Mutational analysis of a minibinder modelled against a DinB family protein

The target was a DinB family protein from an Anaerolineae bacterium, possibly a single domain of it. The site was a largely helical surface of aromatic, aliphatic and basic side chains, together with adjoining loops.

Target sequence: MQRPYIYLDTEADRTRLITDLGRIRSTVLNMIEVVPEAEWYTSRYHGWSLAAMLGHLNTVDNLAMLQIQVALLNIRPMIPLGLVNWSNGWMARIYQRRLVATSRQSIVKNEKRIADFILRLPVDRFSKAVYYPPFEQYTTVERVLQDYFVFHWQEHLQTMLRVEGIQQPPE

Starting 76-residue minibinder: MTEEEKKKYFKENFPLIEEYADELIALLKKLYGPAVKKAGLEKILDFDSPRFRRMAIKVVTYVFLGPDSLKIYLKQ

This is the structural model for those sequences.
């Protein structure tokens, strides 16, 4: 499965990525308006509630930022998929209790933090190695930024849109 | 959210954070402990230390409950 990675050599390329990840996040957060408040904490997306989905997306962004930052300090351990799956099990327990308003606020704050990080990162840092557990291999910071902050979000958004019967805009 | 609501949210969720952090530490020790020992890094990465536990709880709190909850935790 080839994801449509772009190069992040120029500020224009990075701004395009940041615009895309912002559009995706705005569309996901709009589900708060689509889903009746009484249903925010009940199973909806293949066993996950809206609250759980928002909490998961925000939490993975936080973990990804931490992983990438320590990789830039040359701490780049292989992360077995079993650890990720075990952590996702715990995330489900915690996210059942996570307030939608808290996740919305954190997602908005994290979008700015992620955007600033991408814009300020020196170009020579994008080629640094980092382990990406879903593919069970090392990849580059350039690709993993897109894997976590764009493609991971897109996959969940596709699920949410399909369940809600909403036609996704092109691109 | 009011400050009172933030404190209530933290108190209600923190026991799960502690439980997760303790299980995470045990799993990290199992997965990476032999490699850390082989590399001679036990002094830097002591999975059994109270310092490591405090770090793990901080990370898990921030990641799963957010920065407001971490601020509440750090004031204790």
């Amino acid at each position: 499965m080839q994801r449509p990675y772009i190069y992040l050599d120029t500020e224009a390329d990075r701004t395009r990525l940041i615009t895309d990840l912002g559009r995706i996040r705005s569309t996901v957060l709009n589900m708060i308006e689509v889903v009746p408040e009484a249903e925010w904490y009940t199973s909806r997306y293949h066993g996950w509630s809206l609250a759980a989905m928002l909490g998961h997306l925000n939490t993975v962004d936080n973990l990804a930022m931490l992983q990438i930052q320590v990789a830039l300090l040359n701490i780049r351990p292989m992360i077995p998929l079993g650890l990720v799956n075990w952590s996702n099990g715990w995330m489900a327990r915690i996210y059942q209790r996570r307030l939608v308003a808290t996740s919305r606020q954190s997602i908005v704050k994290n979008e700015k933090r992620i955007a600033d990080f991408i814009l300020r990162l020196p170009v020579d840092r994008f080629s640094k190695a980092v382990y990406y557990p879903p593919f069970e291999q090392y990849t580059t910071v350039e690709r993993v930024l897109q894997d976590y902050f764009v493609f991971h979000w897109q996959e969940h958004l596709q699920t949410m849109l399909r369940v809600e019967g909403i036609q996704q805009p092109p691109e | 959210m009011t400050e009172e609501e933030k404190k209530k949210y933290f108190k209600e969720n923190f026991p799960l954070i502690e439980e997760y952090a303790d299980e995470l530490i045990a799993l990290l020790k199992k997965l990476y402990g032999p490699a850390v020992k082989k590399a001679g890094l036990e002094k830097i990465l002591d999975f059994d230390s109270p310092r490591f536990r405090r770090m793990a709880i901080k990370v898990v709190t921030y990641v799963f409950l957010g920065p407001d909850s971490l601020k509440i935790y750090l004031k204790q």

All structures, and all effects on binding at the interface, were computed rather than measured. Each mutant was made from and compared with the parent, the best design up to that point. Mutations always refer to the binder.

The mutation p.Phe10Tyr added a hydroxyl to a residue in the first helix that had no steady target contact. It was predicted to weaken binding. The mutant could not be placed reliably on the target, and the contacts offered no explanation.

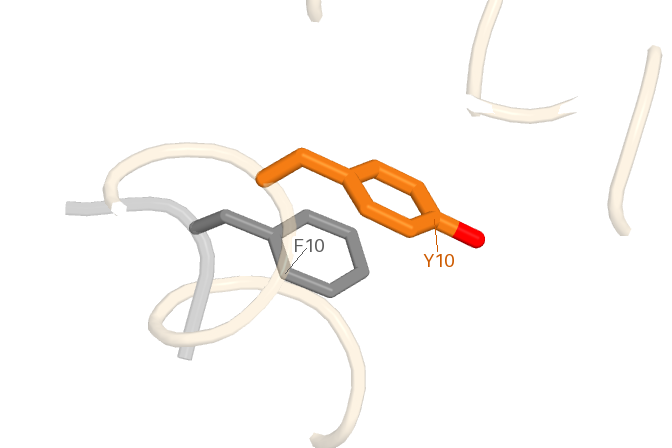
Close-up of p.Phe10Tyr, with the old side chain gray and the new one orange; target residues, blue in these close-ups, are too distant to be drawn. Dashes in these pictures mark polar contacts in a single prediction; the discussion ignores those that don't recur across predictions.

The pair p.Glu19Val and p.Glu23Phe replaced two glutamates lying against target Trp90. Glu19 also formed a salt bridge with target Arg93, while Glu23 touched target Trp86 and hydrogen-bonded to Trp90. The pair was predicted to be damaging. The binder shifted, Val19 made no steady contact, and Phe23 kept only Trp86. Losing both polar interactions probably outweighed any hydrophobic gain.

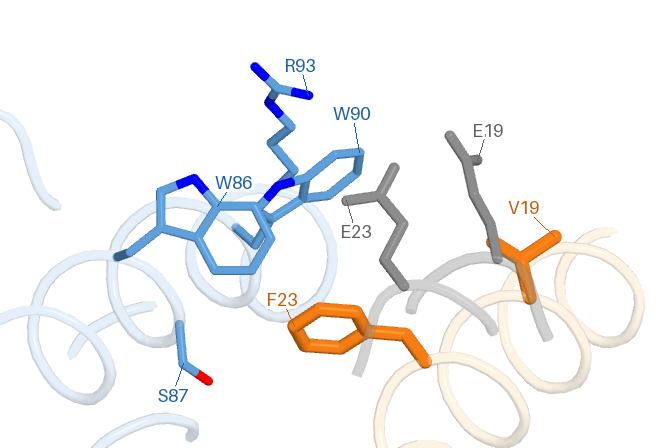
The p.Glu19Val and p.Glu23Phe mutations with target Trp86, Ser87, Trp90 and Arg93.

In p.Lys11Glu with p.Leu65Phe, the lysine had no steady target contact, and the leucine, in the second helix, grazed target Ile94, Arg98 and Thr102. Binding was predicted to weaken greatly. No dependable binding arrangement emerged, and the charge reversal could not be separated from the added bulk.

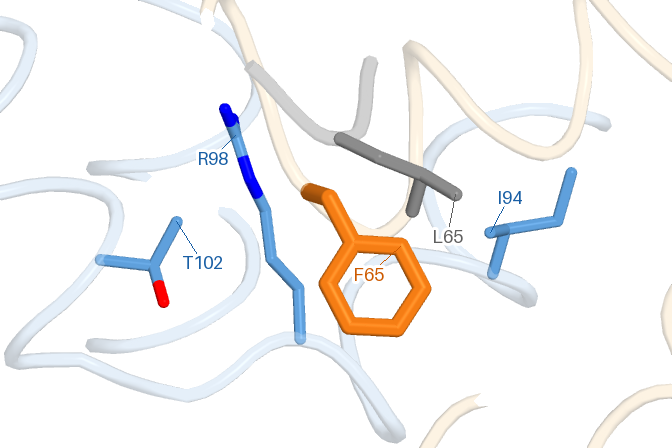
The p.Leu65Phe mutation with target Ile94, Arg98 and Thr102.

Binder Leu16 rested against target Arg97, and p.Leu16Lys was predicted to weaken binding. The mutant's placement was uncertain, but a positive charge would plausibly be unwelcome beside that arginine.

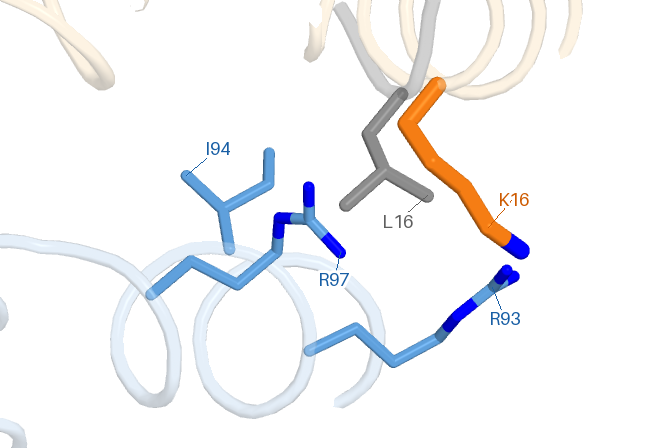
The p.Leu16Lys mutant laid onto the parent's pose, with target Arg93, Ile94 and Arg97.

The mutation p.Val63Ser altered a residue that contacted target Thr59, Asn62 and Leu63, with a backbone hydrogen bond to Asn62. It was predicted to be tolerated, without enough benefit to replace the parent. Ser63 stayed against Leu63 and made backbone hydrogen bonds to target Thr59 and Arg98, which may have offset the reduced packing.

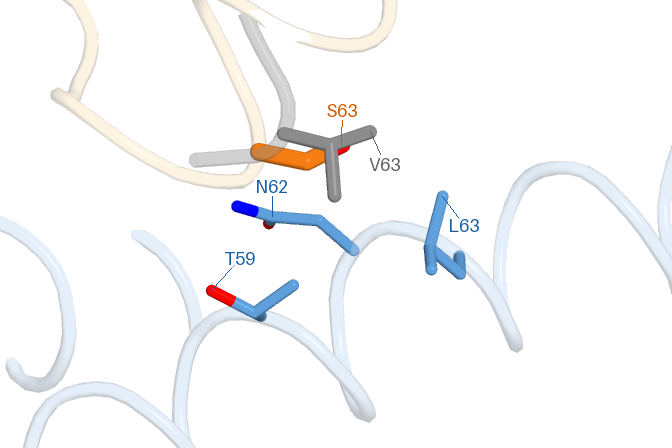
The p.Val63Ser mutation with target Thr59, Asn62 and Leu63.

Two acidic residues entered with p.Met1Glu and p.Tyr9Glu. Met1 had lain against target Leu99, while Tyr9 brushed target Arg97, Arg98, Leu99 and Thr102. The pair was predicted to strengthen binding, and this mutant became the parent. Both glutamates made only marginal contacts, Glu1 with target Gln105 and Glu9 with Leu99 and Thr102. Negative charge may have suited this basic region, although neither mutation was tested alone.

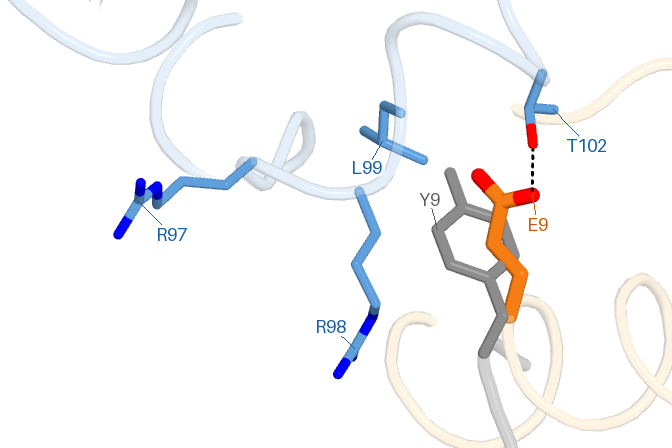
The p.Tyr9Glu mutation with target Arg97, Arg98, Leu99 and Thr102.

The mutation p.Tyr32Phe removed the hydroxyl from a tyrosine that lay against target Pro77 and hydrogen-bonded to the backbone of target Met78. It was predicted to be damaging. Phe32 had no lasting contact, and binder Glu23 lost its hydrogen bonds to target Trp86 and Trp90. The hydroxyl appeared to tether this end of the helix to the target loop.

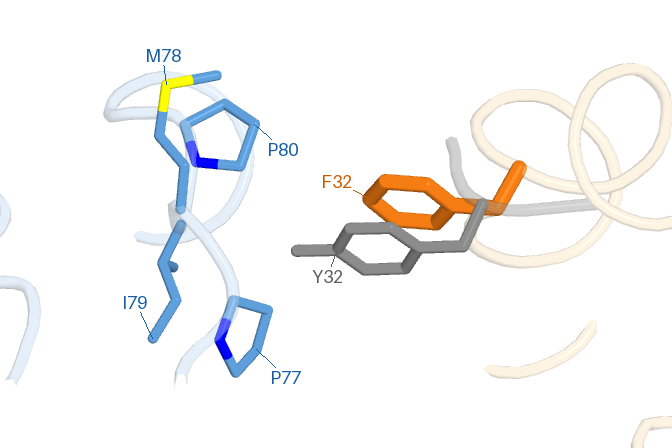
The p.Tyr32Phe mutation with target Pro77, Met78, Ile79 and Pro80.

Binder Tyr62 hydrogen-bonded to target Arg113. Its replacement, p.Tyr62Gln, was predicted to leave binding about the same and was not retained. Gln62 only grazed target Asn62, while binder Leu65 gained a backbone hydrogen bond to target Arg98. The tyrosine's bond therefore seemed dispensable.

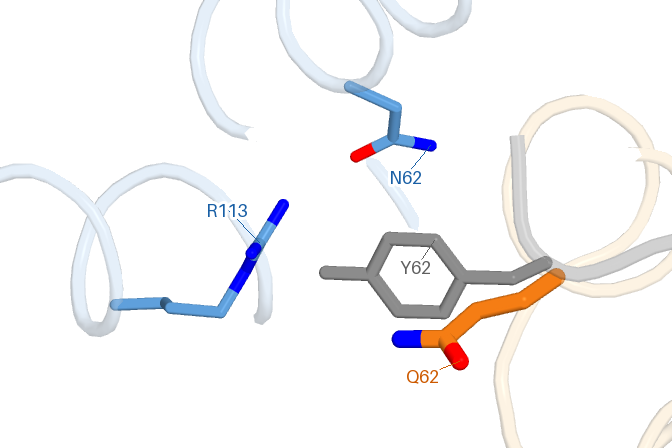
The p.Tyr62Gln mutation with target Asn62 and Arg113.

With p.Val59Tyr, a large ring replaced a side chain that scarcely reached target Leu66. Binding was predicted to weaken. Tyr59 did pack against Leu66, but binder Leu16 and Leu27 lost contact with target Ile94 and Leu83, respectively. The ring may have gained its contact at the expense of the first helix's fit.

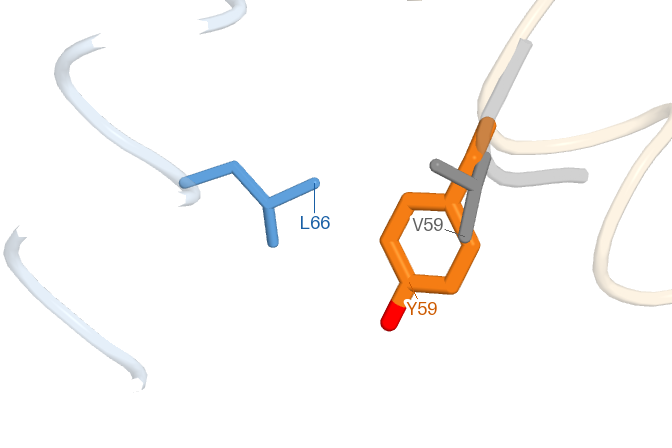
The p.Val59Tyr mutation with target Leu66.

The next mutant combined p.Lys6Arg, close to the like charge of target Lys109, with p.Ile17Met, at a residue in slight contact with target Ile94. The pair was predicted to be neutral, and the parent stayed. Met17 packed against Ile94, whereas Arg6 preserved the potential repulsion.

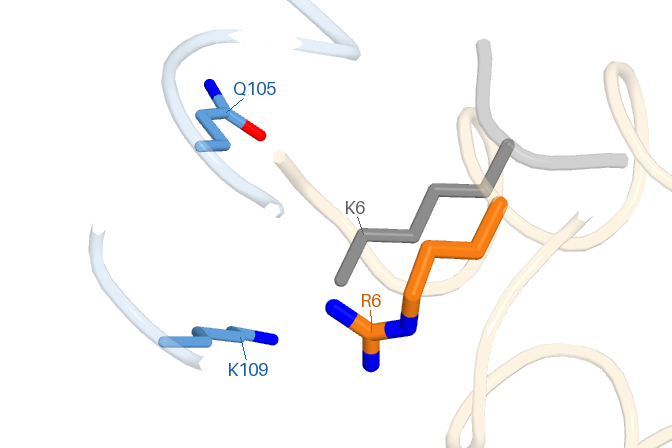
The p.Lys6Arg mutation with target Gln105 and Lys109.

The mutations p.Leu16Gln and p.Ile17Thr made two neighbours polar. In this parent, Leu16 lay against target Trp90 and Ile94, and Ile17 skimmed Ile94. Together they were predicted to be damaging. Gln16 hydrogen-bonded to target Arg97, but Thr17 made no steady contact, and the salt bridge from binder Glu19 to target Arg93 disappeared. One hydrogen bond was probably poor compensation for hydrophobic packing.

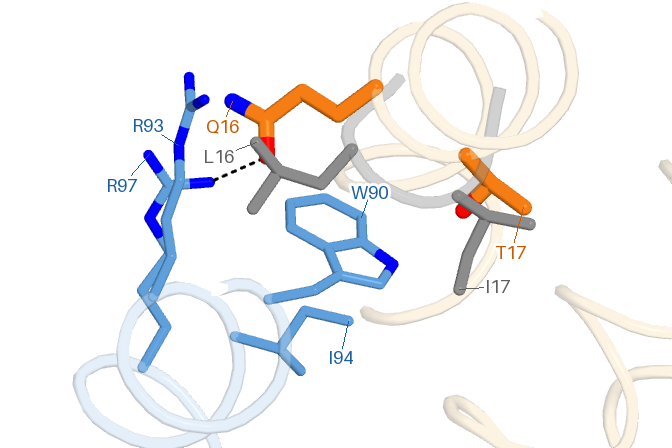
The p.Leu16Gln and p.Ile17Thr mutations with target Trp90, Arg93, Ile94 and Arg97.

On its own, p.Ile17Asn changed the same light contact with target Ile94, and was predicted to weaken binding. Asn17 did not engage the target, binder Leu16 left Ile94, and binder Glu19 lost target Trp90 and Arg93. Taken with the methionine and threonine mutants, this suggested that a hydrophobic residue here helped to seat its neighbours.

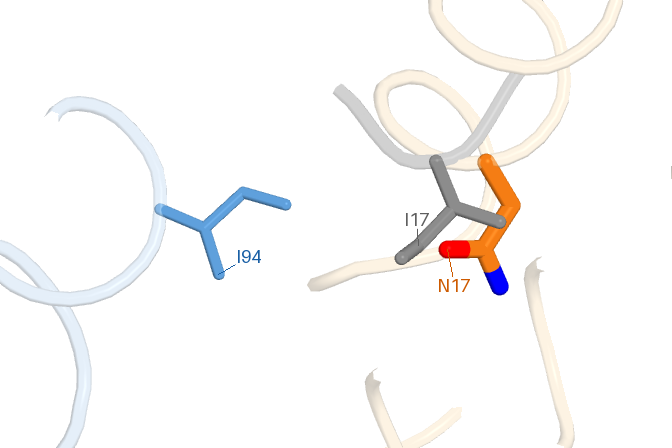
The p.Ile17Asn mutation with target Ile94.

The mutation p.Tyr32Asn put a short amide in place of the tyrosine that touched target Pro77 and bonded to the Met78 backbone. It was predicted to be severely damaging. Asn32 held no contact, and binder Glu23 again lost both hydrogen bonds to the target tryptophans. Since phenylalanine had cost less, the ring and the hydroxyl probably both contributed.

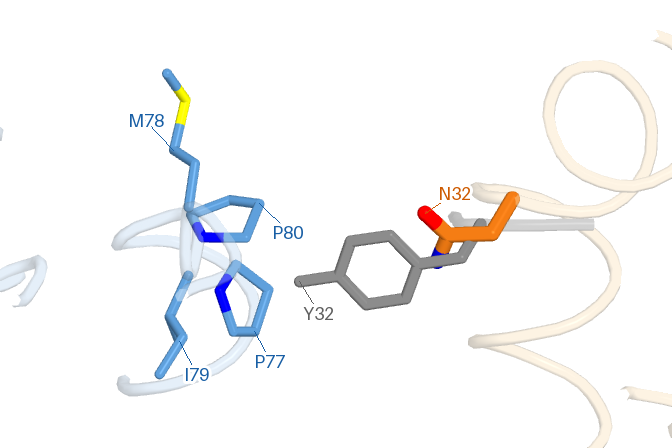
The p.Tyr32Asn mutation with target Pro77, Met78, Ile79 and Pro80.

Binder Tyr20 packed against target Trp86, Ser87 and Trp90 and hydrogen-bonded to Ser87. Truncating it, p.Tyr20Ala, was predicted to strengthen binding, and the mutation was carried forward. Ala20 kept Trp90 and made a backbone hydrogen bond to Trp86, while binder Leu28 and Tyr32 gained contact with target Leu83. The small side chain probably let the helix settle more closely, despite the tyrosine's many contacts.

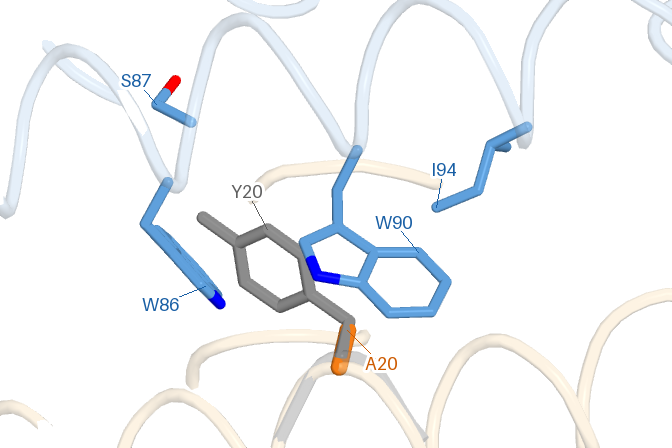
The p.Tyr20Ala mutation with target Trp86, Ser87, Trp90 and Ile94.

The pair p.Phe64Leu and p.Leu65Tyr altered two residues with backbone hydrogen bonds to target Arg98. Phe64 also sat among target Thr59, Trp86, Trp90, Met91 and Ile94. A large weakening of binding was predicted. Leu64 kept its backbone bond but packed against only Met91 and Ile94, while Tyr65 traded its bond for packing on Arg98. Leucine may have underfilled the pocket, although both mutants with an aromatic residue at position 65 had fared very poorly.

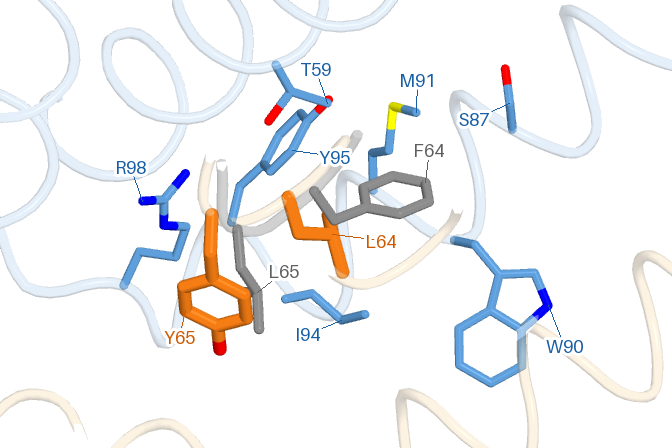
The p.Phe64Leu and p.Leu65Tyr mutations with target Thr59, Trp90, Met91, Ile94, Tyr95 and Arg98.

In p.Glu23Gly with p.Val59Ile, the glutamate had packed against and hydrogen-bonded to target Trp90, and the valine had grazed target Leu66. The pair was predicted to be highly damaging. Ile59 remained marginal, Gly23 merely brushed target Trp86, and binder Ala20 lost its bond to that residue. Glycine, which removes the carboxylate and tends to destabilize helices, was the likelier cause, though it was not isolated.

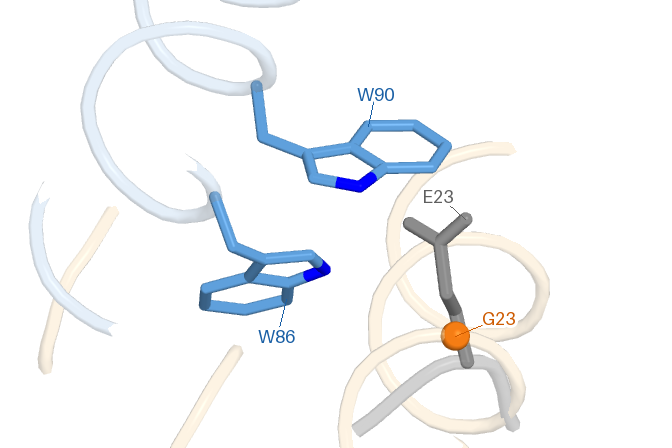
The p.Glu23Gly mutation with target Trp86 and Trp90.

The mutation p.Glu23Asp shortened the same partner of target Trp90 by one methylene. It was predicted to be advantageous and gave a new parent. Asp23 kept both the hydrogen bond and the packing, and added contact with target Trp86. A shorter carboxylate may have fitted better once alanine occupied binder position 20.

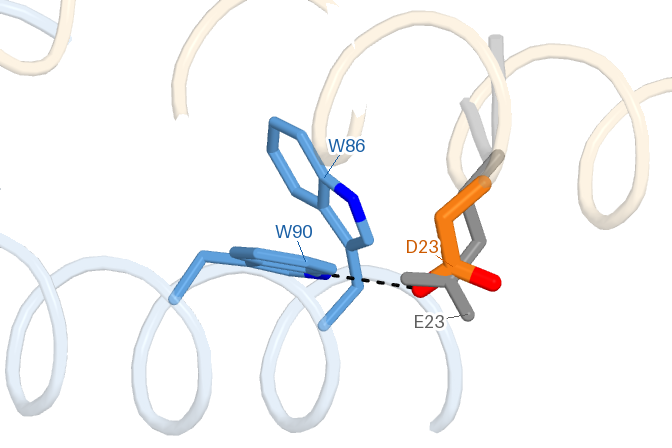
The p.Glu23Asp mutation with target Trp86 and Trp90.

In the third helix, p.Ser69Arg replaced a residue that only just reached target Arg98. The mutation was predicted to strengthen binding and was kept. Binder Pro67 gained contact with target Arg113, but Arg69 itself lay near the like charge of Arg98, so its contacts did not explain the improvement.

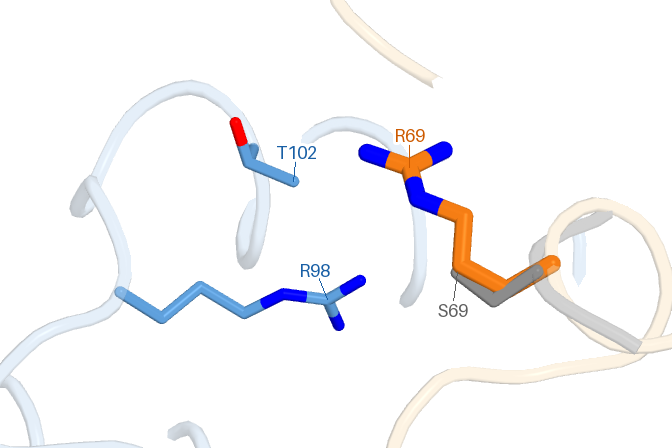
The p.Ser69Arg mutation with target Arg98 and Thr102.

The best design overall carried p.Met1Glu, p.Tyr9Glu, p.Tyr20Ala, p.Glu23Asp and p.Ser69Arg. Its interface was modelled with confidence, and it was predicted to bind far better than the starting design.

Final sequence: ETEEEKKKEFKENFPLIEEAADDLIALLKKLYGPAVKKAGLEKILDFDSPRFRRMAIKVVTYVFLGPDRLKIYLKQ

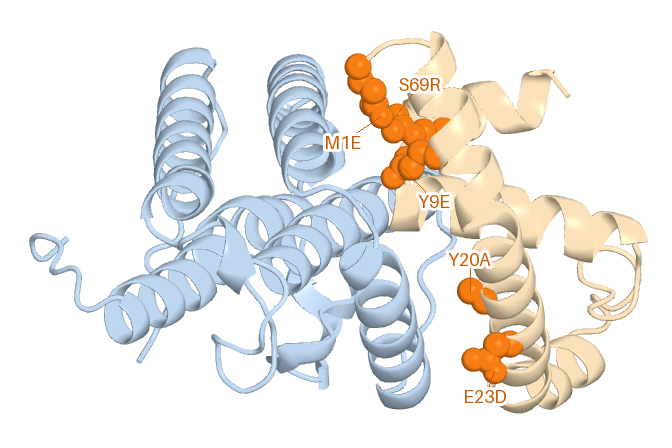
The final complex, with the target pale blue, the binder pale orange and side chains that differ from the start as orange spheres.

The predictions favored a binder whose first helix lay along target Trp86 and Trp90, with a small residue at position 20, a short carboxylate at 23 and Glu19 paired with target Arg93. Hydrophobic residues at binder positions 16 and 17 suited the region around target Ile94, leucines at 24, 27, 28 and 31 covered target Pro80, Leu83 and Trp86, and tyrosine at 32 tied the helix to the target Met78 backbone. From the second helix, Phe64 filled a largely hydrophobic pocket, while positions 62 and 63 tolerated smaller polar residues. Binder Glu9 and Asp68 formed salt bridges with target Arg98 and Lys109, although Arg69 showed that charge matching was not a strict rule.

The predictions disfavored polar residues at binder positions 16 and 17, loss of the ring or hydroxyl at 32, and tyrosine at 10 or 59. On the less certain evidence of paired mutations, they also argued against removing the carboxylates at 19 and 23, shrinking Phe64 or placing an aromatic residue at 65.